# Supplementary Note: Residue Changes in a Minibinder against a NUDIX Domain-Containing Protein

The target is a NUDIX domain-containing protein from Candidatus Moranbacteria bacterium, and the sequence shown may be one domain of it. The binder is a minibinder of 94 residues.

Target sequence: MGIHLPTTILASYLILKKDDKVLFAKRQNTGYFDGQWGLPAGHVEAGESMVEALFREVKEEIGITLDPKQVQLKHIIHRKSEFDGAERIDGFFEGDQWMGELENLEPHKCGKLEWFPREALPQEIIPYIQETLEKIEENVFYREEGW

Starting binder sequence: QKPLVVRYLEKDGEEYVEIAGIRFLAKRIDDDTLEVKIAQDPEEPMAKAILKYVEAGNYELEDMPDDMVLDAIEIRPDPDEPGKKKILLIFKKR

Modelled complex:
């Protein structure tokens, strides 16, 4: 073993698809890329898998229940923040089947939920999310940033 | 070490401060005061990094309205999320 084991922040992101559209969430008053478009997402908590965190956060934020057999992990970023040194793994899961009706259940942190066609994505997508969507179209599964 | 750049911007009717490429909503309290929530926990890596620069005076303000300056750092309860706090940078007109 080296000097000590590092800690890594794990997060799960949802790329929810309907027809040729993807669901985006506009951040509001979160202290992280406020005013820009992101995806439903959340940190993995102690004792949770990434899929468990995804399902919990999606239910909490937008009120739907995903079908666990119908989500696929499409991309992973292993990133290190230059500014604060935080190491992260972000997993991006695609799904197109769910139960329940979409609802903005956290309006204090999400100003808007909106479907965008793949050909007309919003202009101010959080940069690492925008790059992820591009990499998925290129069939790239894994990338590193900031190492 | 280079100063932390803290840049004000306005977009689509909302006010923001951008720090290290990250955009934070700036809440206008009155004509003289902007509040910027940077975190809900001072132990978050990004919050620690920002506070370290700010407390050392190692920052530069860009495009601030009305020649506003950083007046205070405050930690308050977050009314939108019980049990959590909010870490605020307070900018005031001078």
């Amino acid at each position: 073993m080296g000097i000590h084991l590092p800690t890594t922040i794990l997060a799960s992101y949802l790329i929810l698809k309907k027809d040729d559209k993807v669901l985006f969430a506009k951040r509001q008053n979160t202290g992280y890329f406020d005013g820009q478009w992101g995806l439903p997402a959340g940190h993995v908590e102690a004792g949770e898998s990434m899929v468990e965190a995804l399902f919990r956060e999606v239910k909490e934020e937008i009120g739907i229940t995903l079908d666990p057999k119908q989500v696929q992990l499409k991309h992973i970023i292993h990133r290190k923040s230059e500014f604060d040194g935080a190491e992260r793994i972000d997993g991006f899961f695609e799904g197109d089947q769910w139960m329940g009706e979409l609802e903005n259940l956290e309006p204090h942190k999400c100003g808007k939920l909106e479907w965008f066609p793949r050909e007309a994505l919003p202009q101010e997508i959080i940069p690492y999310i925008q790059e992820t969507l591009e990499k998925i179209e290129e069939n790239v599964f894994y990338r590193e940033e900031g190492w | 070490q280079k100063p932390l750049v803290v840049r004000y911007l306005e977009k689509d009717g909302e006010e923001y401060v951008e720090i290290a490429g990250i955009r934070f909503l700036a809440k206008r309290i009155d004509d003289d005061t902007l509040e910027v929530k940077i975190a809900q926990d001072p132990e978050e890596p990004m919050a620690k990094a920002i506070l370290k620069y700010v407390e050392a005076g190692n920052y530069e303000l860009e495009d601030m309205p009305d020649d506003m300056v950083l007046d205070a750092i405050e930690i308050r309860p977050d009314p939108d999320e019980p049990g959590k706090k909010k870490i605020l940078l307070i900018f005031k007109k001078r």

Structures and effects alike are computed by a prediction model, not measured, and real binding may differ.

The site on the target combines a few strand residues (I9, G35, Q36, A86) with several loops: N29 to D34, F83 and D84, H108 and K109, and E124. It offers exposed aromatic rings (Y32, F33, F83), acids (D34, D84, E124) and one basic corner at K109.

The starting binder meets this surface in three places. Its third strand, I22 to L25, runs beside the N29 to Q36 stretch, with backbone hydrogen bonds from R23 to F33 and D34. Its first helix sets P45, M46, A49, I50 and Y53 around F83 and D84. A loop brings D80 and E81 to H108 and K109. L4, K11, Y16, A20 and K37 complete the contacts.

Each mutant below is built on the best design so far and compared with it.

## 1. D80Y

The change D80Y swaps a loop acid of the binder for a large aromatic residue, and the mutant is about as likely to bind as the starting design, by the model. D80 rests against the target's H108, and Y80 does the same. Elsewhere, the binder's M46 loses its contact with Y32. An aromatic ring is a plausible partner for a histidine, but any benefit here seems too small to alter the prediction. The starting design remains the best design so far.

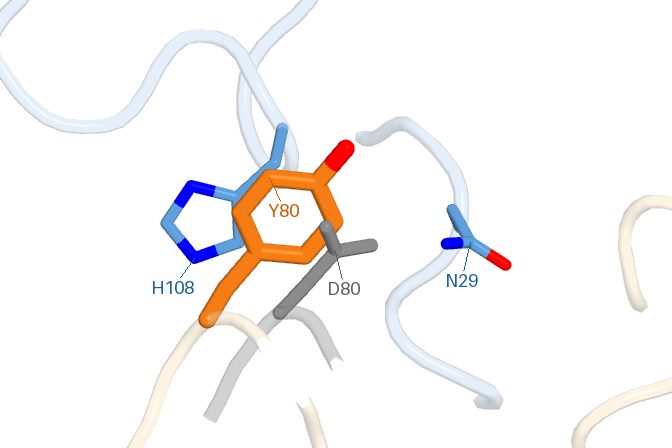
Close-up of D80Y, with the old side chain in gray, the new one in orange and target residues N29 and H108 in blue. Here and below, any dashes link polar atoms that lie close in one sampled model; the text follows the consensus of the predictions, so the two can differ.

## 2. Y16K/E81K

This mutant joins two changes, Y16K on the second strand and E81K in the loop near K109, and it is expected to reduce affinity. In the best design so far, Y16 lies against the target's D34 and G35, while E81 touches H108 and K109 and forms a salt bridge with K109. The model cannot place either new lysine with confidence, so the new contacts are unknown. E81K puts a positive charge where a negative one faced K109, and like charges repel, which probably hurts. Y16K gives up an aromatic ring. The two effects cannot be separated here, and both changes are dropped.

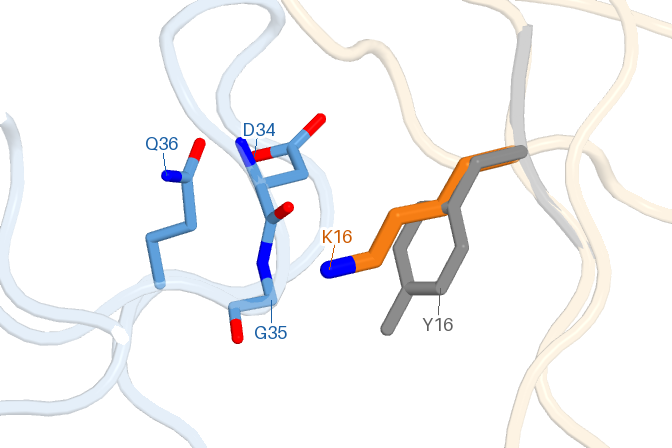
Close-up of Y16K, laid onto the earlier design's pose, with target residues D34, G35 and Q36.

## 3. I22L/E81A

Here I22L, in the third strand, is paired with E81A, in the loop, and the mutant is less likely to bind, by the model. I22 sits against the target's Y32 and F33, and E81 holds its salt bridge with K109. Neither replacement is placed confidently. Leucine is as greasy as isoleucine and differs mainly in shape, whereas alanine has no charge to offer K109. Losing that charge pair is a likely part of the cost, though the pairing of changes leaves the share of I22L open. The best design so far keeps I22 and E81.

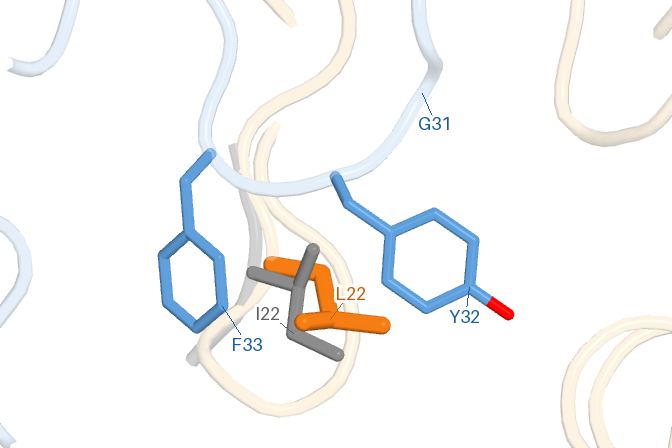
Close-up of I22L with target residues G31, Y32 and F33.

## 4. A49F

A49F puts a large aromatic side chain on the first helix in place of a very small one, and it is predicted to weaken binding. A49 lies close to the target's F83 and D84. The model gives no reliable position for F49, so what it would touch is uncertain. The likeliest reason is size: a position already close to the target at alanine may have no room for a phenyl ring. A49 stays.

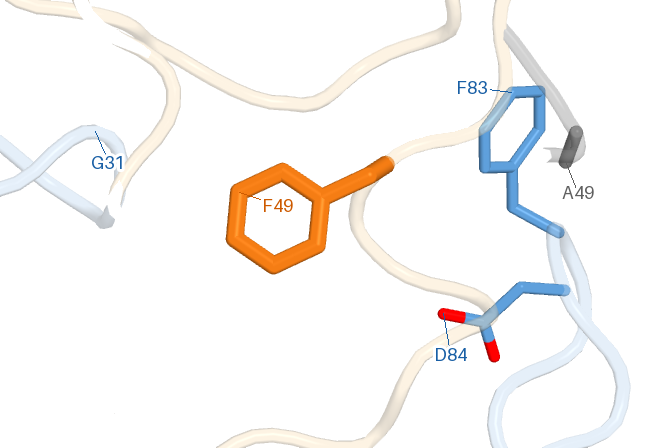
Close-up of A49F, laid onto the earlier design's pose, with target residues G31, F83 and D84.

## 5. F24I

F24I replaces an aromatic residue in the third strand with a smaller, branched one, and it is expected to enhance affinity by a wide margin. F24 touches the target's G31, and I24 touches the same residue. The listed contacts therefore do not explain the size of the effect. What can be said is that this spot, facing a glycine, does not seem to need an aromatic ring. F24I is carried forward, and the mutant becomes the best design so far.

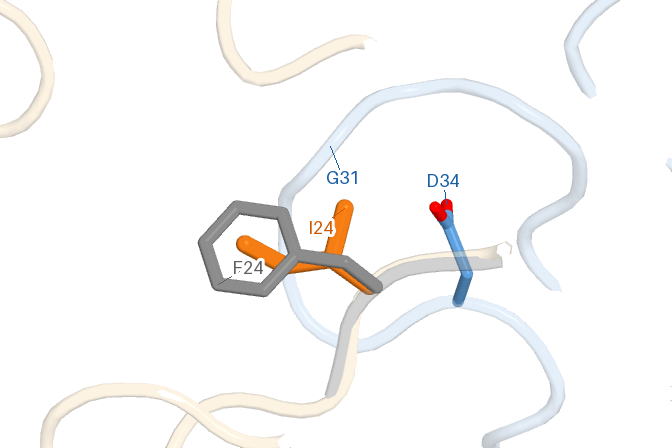
Close-up of F24I with target residues G31 and D34.

## 6. P45R

P45R, on the first helix, exchanges a compact, nonpolar residue for a long, charged one, and it is expected to hurt. In the best design so far, P45 contacts the target's I9, D84 and A86. R45 keeps D84 and A86 but loses I9. Other contacts go too: K37 no longer reaches N29, and M46 loses its backbone hydrogen bond to D84. Arginine could attract the acid D84, yet that does not appear to make up for the rest, perhaps because a charged side chain is a poor match for greasy I9. P45 is kept.

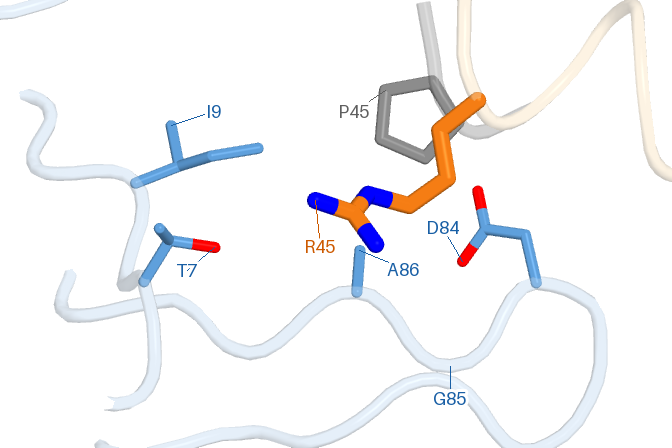
Close-up of P45R with target residues T7, I9, D84, G85 and A86.

## 7. A20E/P45R

This mutant combines A20E, in a loop, with P45R on the first helix, and the model predicts weaker binding than for the best design so far. A20 touches the target's F83, and so does E20. R45 keeps D84 and A86 and misses I9. M46 loses its backbone hydrogen bond to D84, and E81 loses its contact and salt bridge with K109. The fading of that charge pair is a plausible part of the cost, but the result belongs to the two changes together and says little about A20E alone. Neither is carried forward.

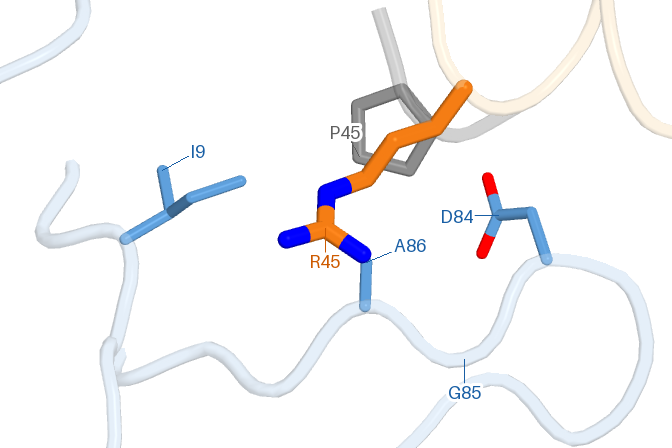
Close-up of P45R, here combined with A20E, with target residues I9, D84, G85 and A86.

## 8. Y16S

Y16S trims a tyrosine on the second strand to a small polar residue, and the mutant is much less likely to bind, by the model. Y16 covers the target's D34 and G35. S16 has no confident placement, so its contacts cannot be read. Serine keeps a hydroxyl but has no ring, which suggests that the broad aromatic surface is what matters here. Y16 stays in the best design so far.

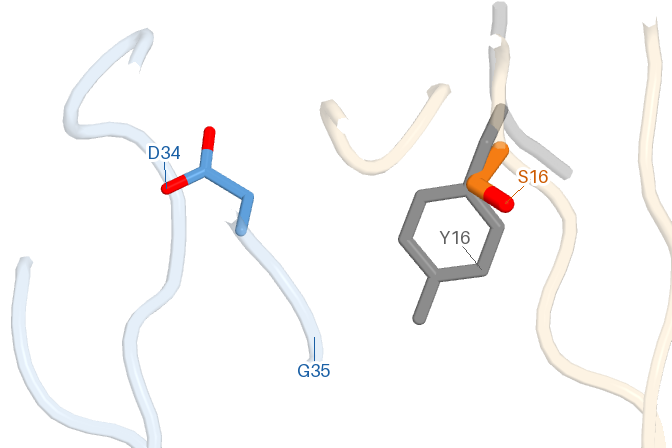
Close-up of Y16S with target residues D34 and G35.

## 9. A20E/V54L

A20E, in the loop, comes together with V54L, on the first helix, and the pair is predicted to strengthen binding. E20 keeps the contact that A20 makes with the target's F83. Position 54 has no steady contact with the target either before or after, so V54L may act only through the binder's own packing. The contacts do not show where the gain comes from, and the two changes cannot be told apart. Both are carried forward in the new best design so far.

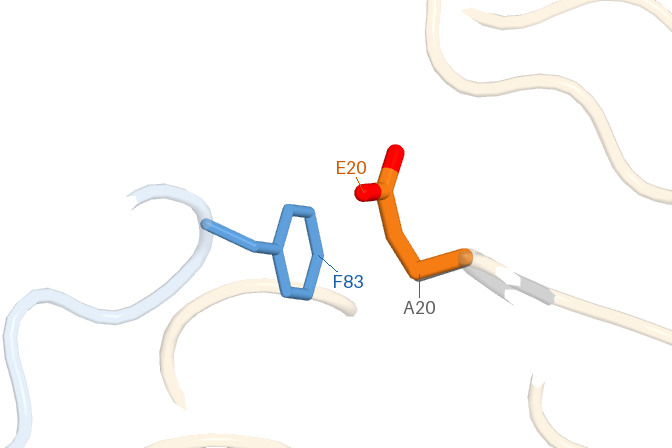
Close-up of A20E with target residue F83.

## 10. L25W/A39S

L25W, in the third strand, is joined by A39S, in the fifth, and this mutant is more likely to bind, by the model. L25 lies against the target's N29 and D34, and its backbone hydrogen bonds to D34. W25 preserves all of this. Position 39 makes no steady contact with the target in either form. Tryptophan offers a larger surface to N29 and D34, which may help, but A39S could also contribute. Both changes enter the best design so far.

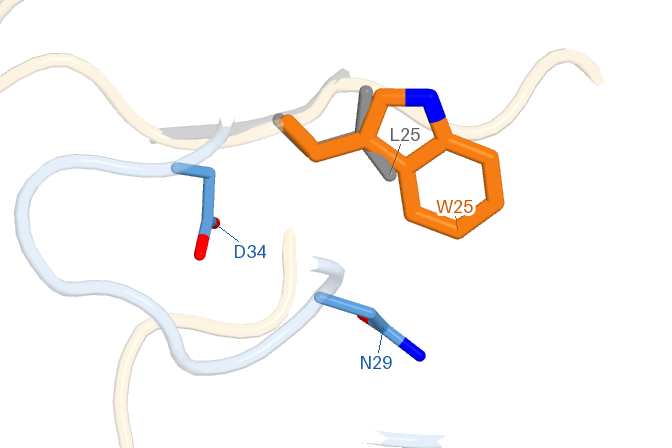
Close-up of L25W with target residues N29 and D34.

## 11. R23F/D80E

The changes are R23F, in the third strand, and D80E, in the loop, and together they are expected to reduce affinity severely. R23 bonds to the target's F33 and D34 through its backbone, while its side chain lies on Q36 and forms a salt bridge with E124. F23 keeps the backbone bonds but loses Q36 and E124. E80 stays on H108, as D80 does. The loss of a positive charge opposite E124 is the likely main cause, although the changes are tested together. The best design so far keeps R23 and D80.

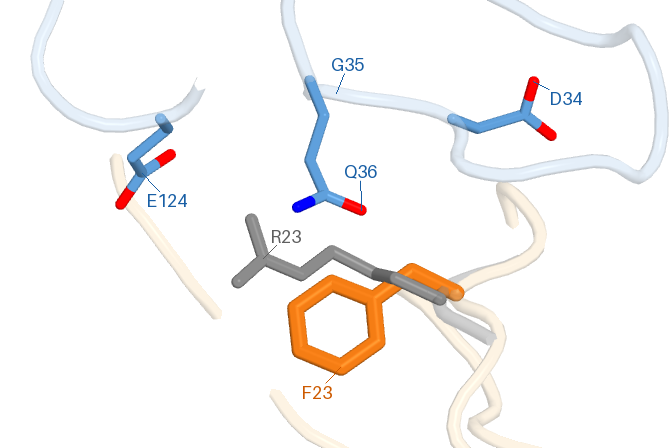
Close-up of R23F with target residues D34, G35, Q36 and E124.

## 12. R23M

R23M gives the same strand position a long, flexible side chain without a charge, and it is predicted to weaken binding. M23 retains the backbone hydrogen bonds to the target's F33 and D34, but the contact with Q36 and the salt bridge with E124 disappear. The binder's K11 also loses its contact with E124. Methionine has length but no charge, so the missing charge pair is the likeliest reason. R23 remains.

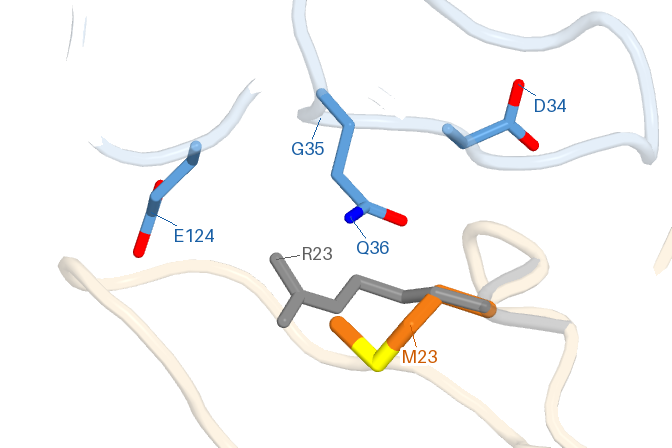
Close-up of R23M with target residues D34, G35, Q36 and E124.

## 13. M46R

M46R sets a long, positively charged side chain on the first helix in place of a greasy one, and it is expected to help. In the best design so far, M46 rests on the target's F83, and its backbone hydrogen bonds to D84. R46 makes only light, marginal contact with Y32, F83 and D84. The contacts thus look weaker, not stronger, and do not explain the gain. A general attraction between arginine and the nearby acid D84 is possible. M46R is carried forward into the new best design so far.

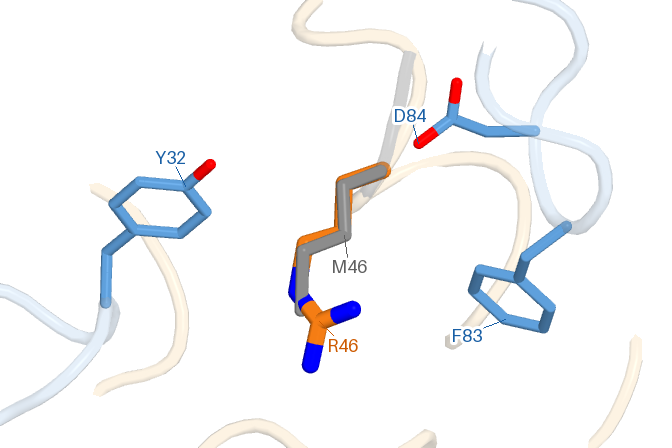
Close-up of M46R with target residues Y32, F83 and D84.

## 14. K37R

K37R trades one positive side chain for another on the fifth strand, and the mutant is less likely to bind, by the model. K37 lies on the target's N29, and its side chain hydrogen bonds to the N29 backbone. R37 keeps both contacts. The losses are elsewhere, where D80 and E81 no longer touch H108, nor E81 K109. Since the charge is unchanged, arginine's greater bulk may be the problem, but the contacts do not show how. K37 stays.

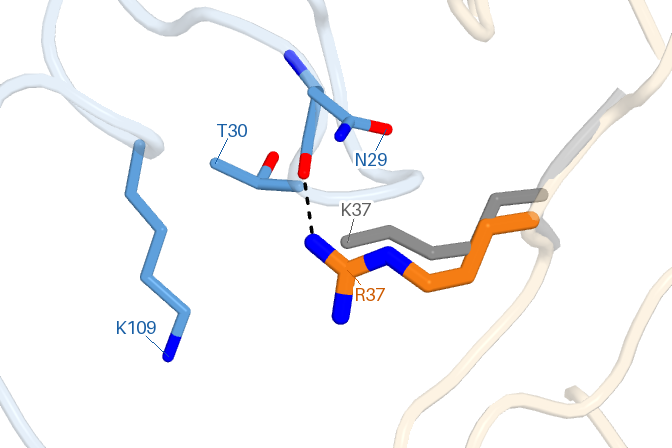
Close-up of K37R with target residues N29, T30 and K109.

## 15. Y16A

Y16A cuts the second-strand tyrosine back to a methyl group, and it is expected to hurt. Y16 covers the target's D34 and G35, while A16 has no steady contact with the target. W25 gains contacts with Q28 and G35, and R46 gains one with Y32, but K37 loses N29. These gains do not offset the loss, probably because alanine is too small to replace the ring. The best design so far keeps Y16.

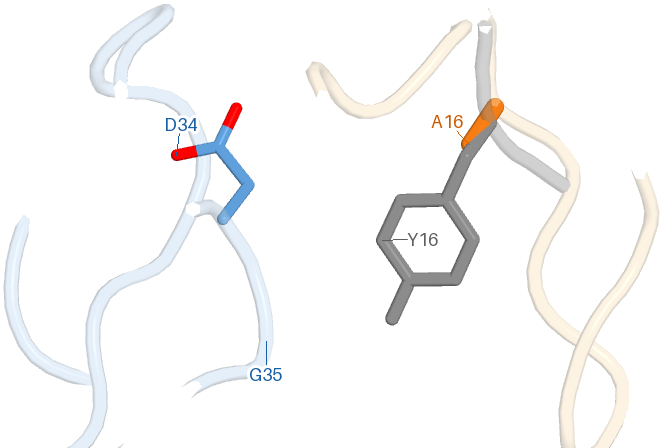
Close-up of Y16A with target residues D34 and G35.

## The final design

The overall best is the M46R mutant, which carries F24I, A20E/V54L, L25W/A39S and M46R. It is much more likely to bind than the starting design, by the model, and its interface is confidently predicted.

Final binder sequence: QKPLVVRYLEKDGEEYVEIEGIRIWAKRIDDDTLEVKISQDPEEPRAKAILKYLEAGNYELEDMPDDMVLDAIEIRPDPDEPGKKKILLIFKKR

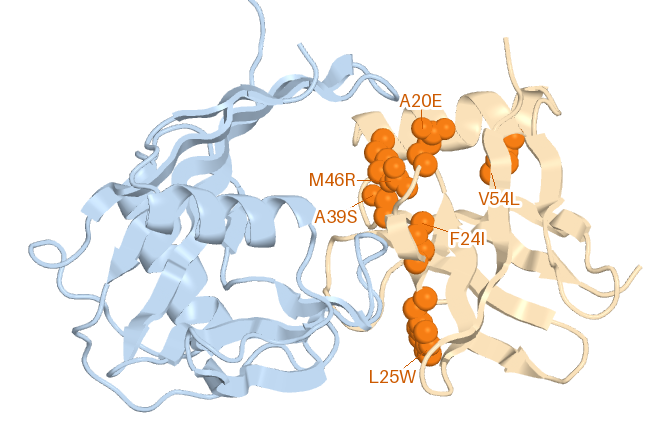
The whole final complex, with the target in pale blue, the binder in pale orange and the side chains that differ from the start as orange spheres.

## What this target wants from a binder

The predictions favor a binder strand laid beside the target's N29 to Q36 stretch. Position 23 needs a positive charge there: R23 reaches Q36 and E124, and both uncharged replacements are expected to hurt. Position 16 calls for a broad aromatic residue over D34 and G35, since serine and alanine both fare worse alone, as does lysine alongside E81K. Position 24, facing G31, favors isoleucine over phenylalanine. Tryptophan at 25 looks favorable, though it is tested only with A39S.

Around F83 and D84, the helix should stay compact at P45 and A49, avoiding arginine at the first and phenylalanine at the second. Arginine is favored at 46, for reasons the contacts leave unclear. Glutamate at 20 is tolerated against F83, and its benefit is not separated from that of V54L.

At the basic corner, an acid at 81 suits K109. Lysine or alanine there is best avoided, with some doubt, because each is tested beside another change. K37 is preferred to arginine next to N29, while position 80 accepts tyrosine without clear gain or loss.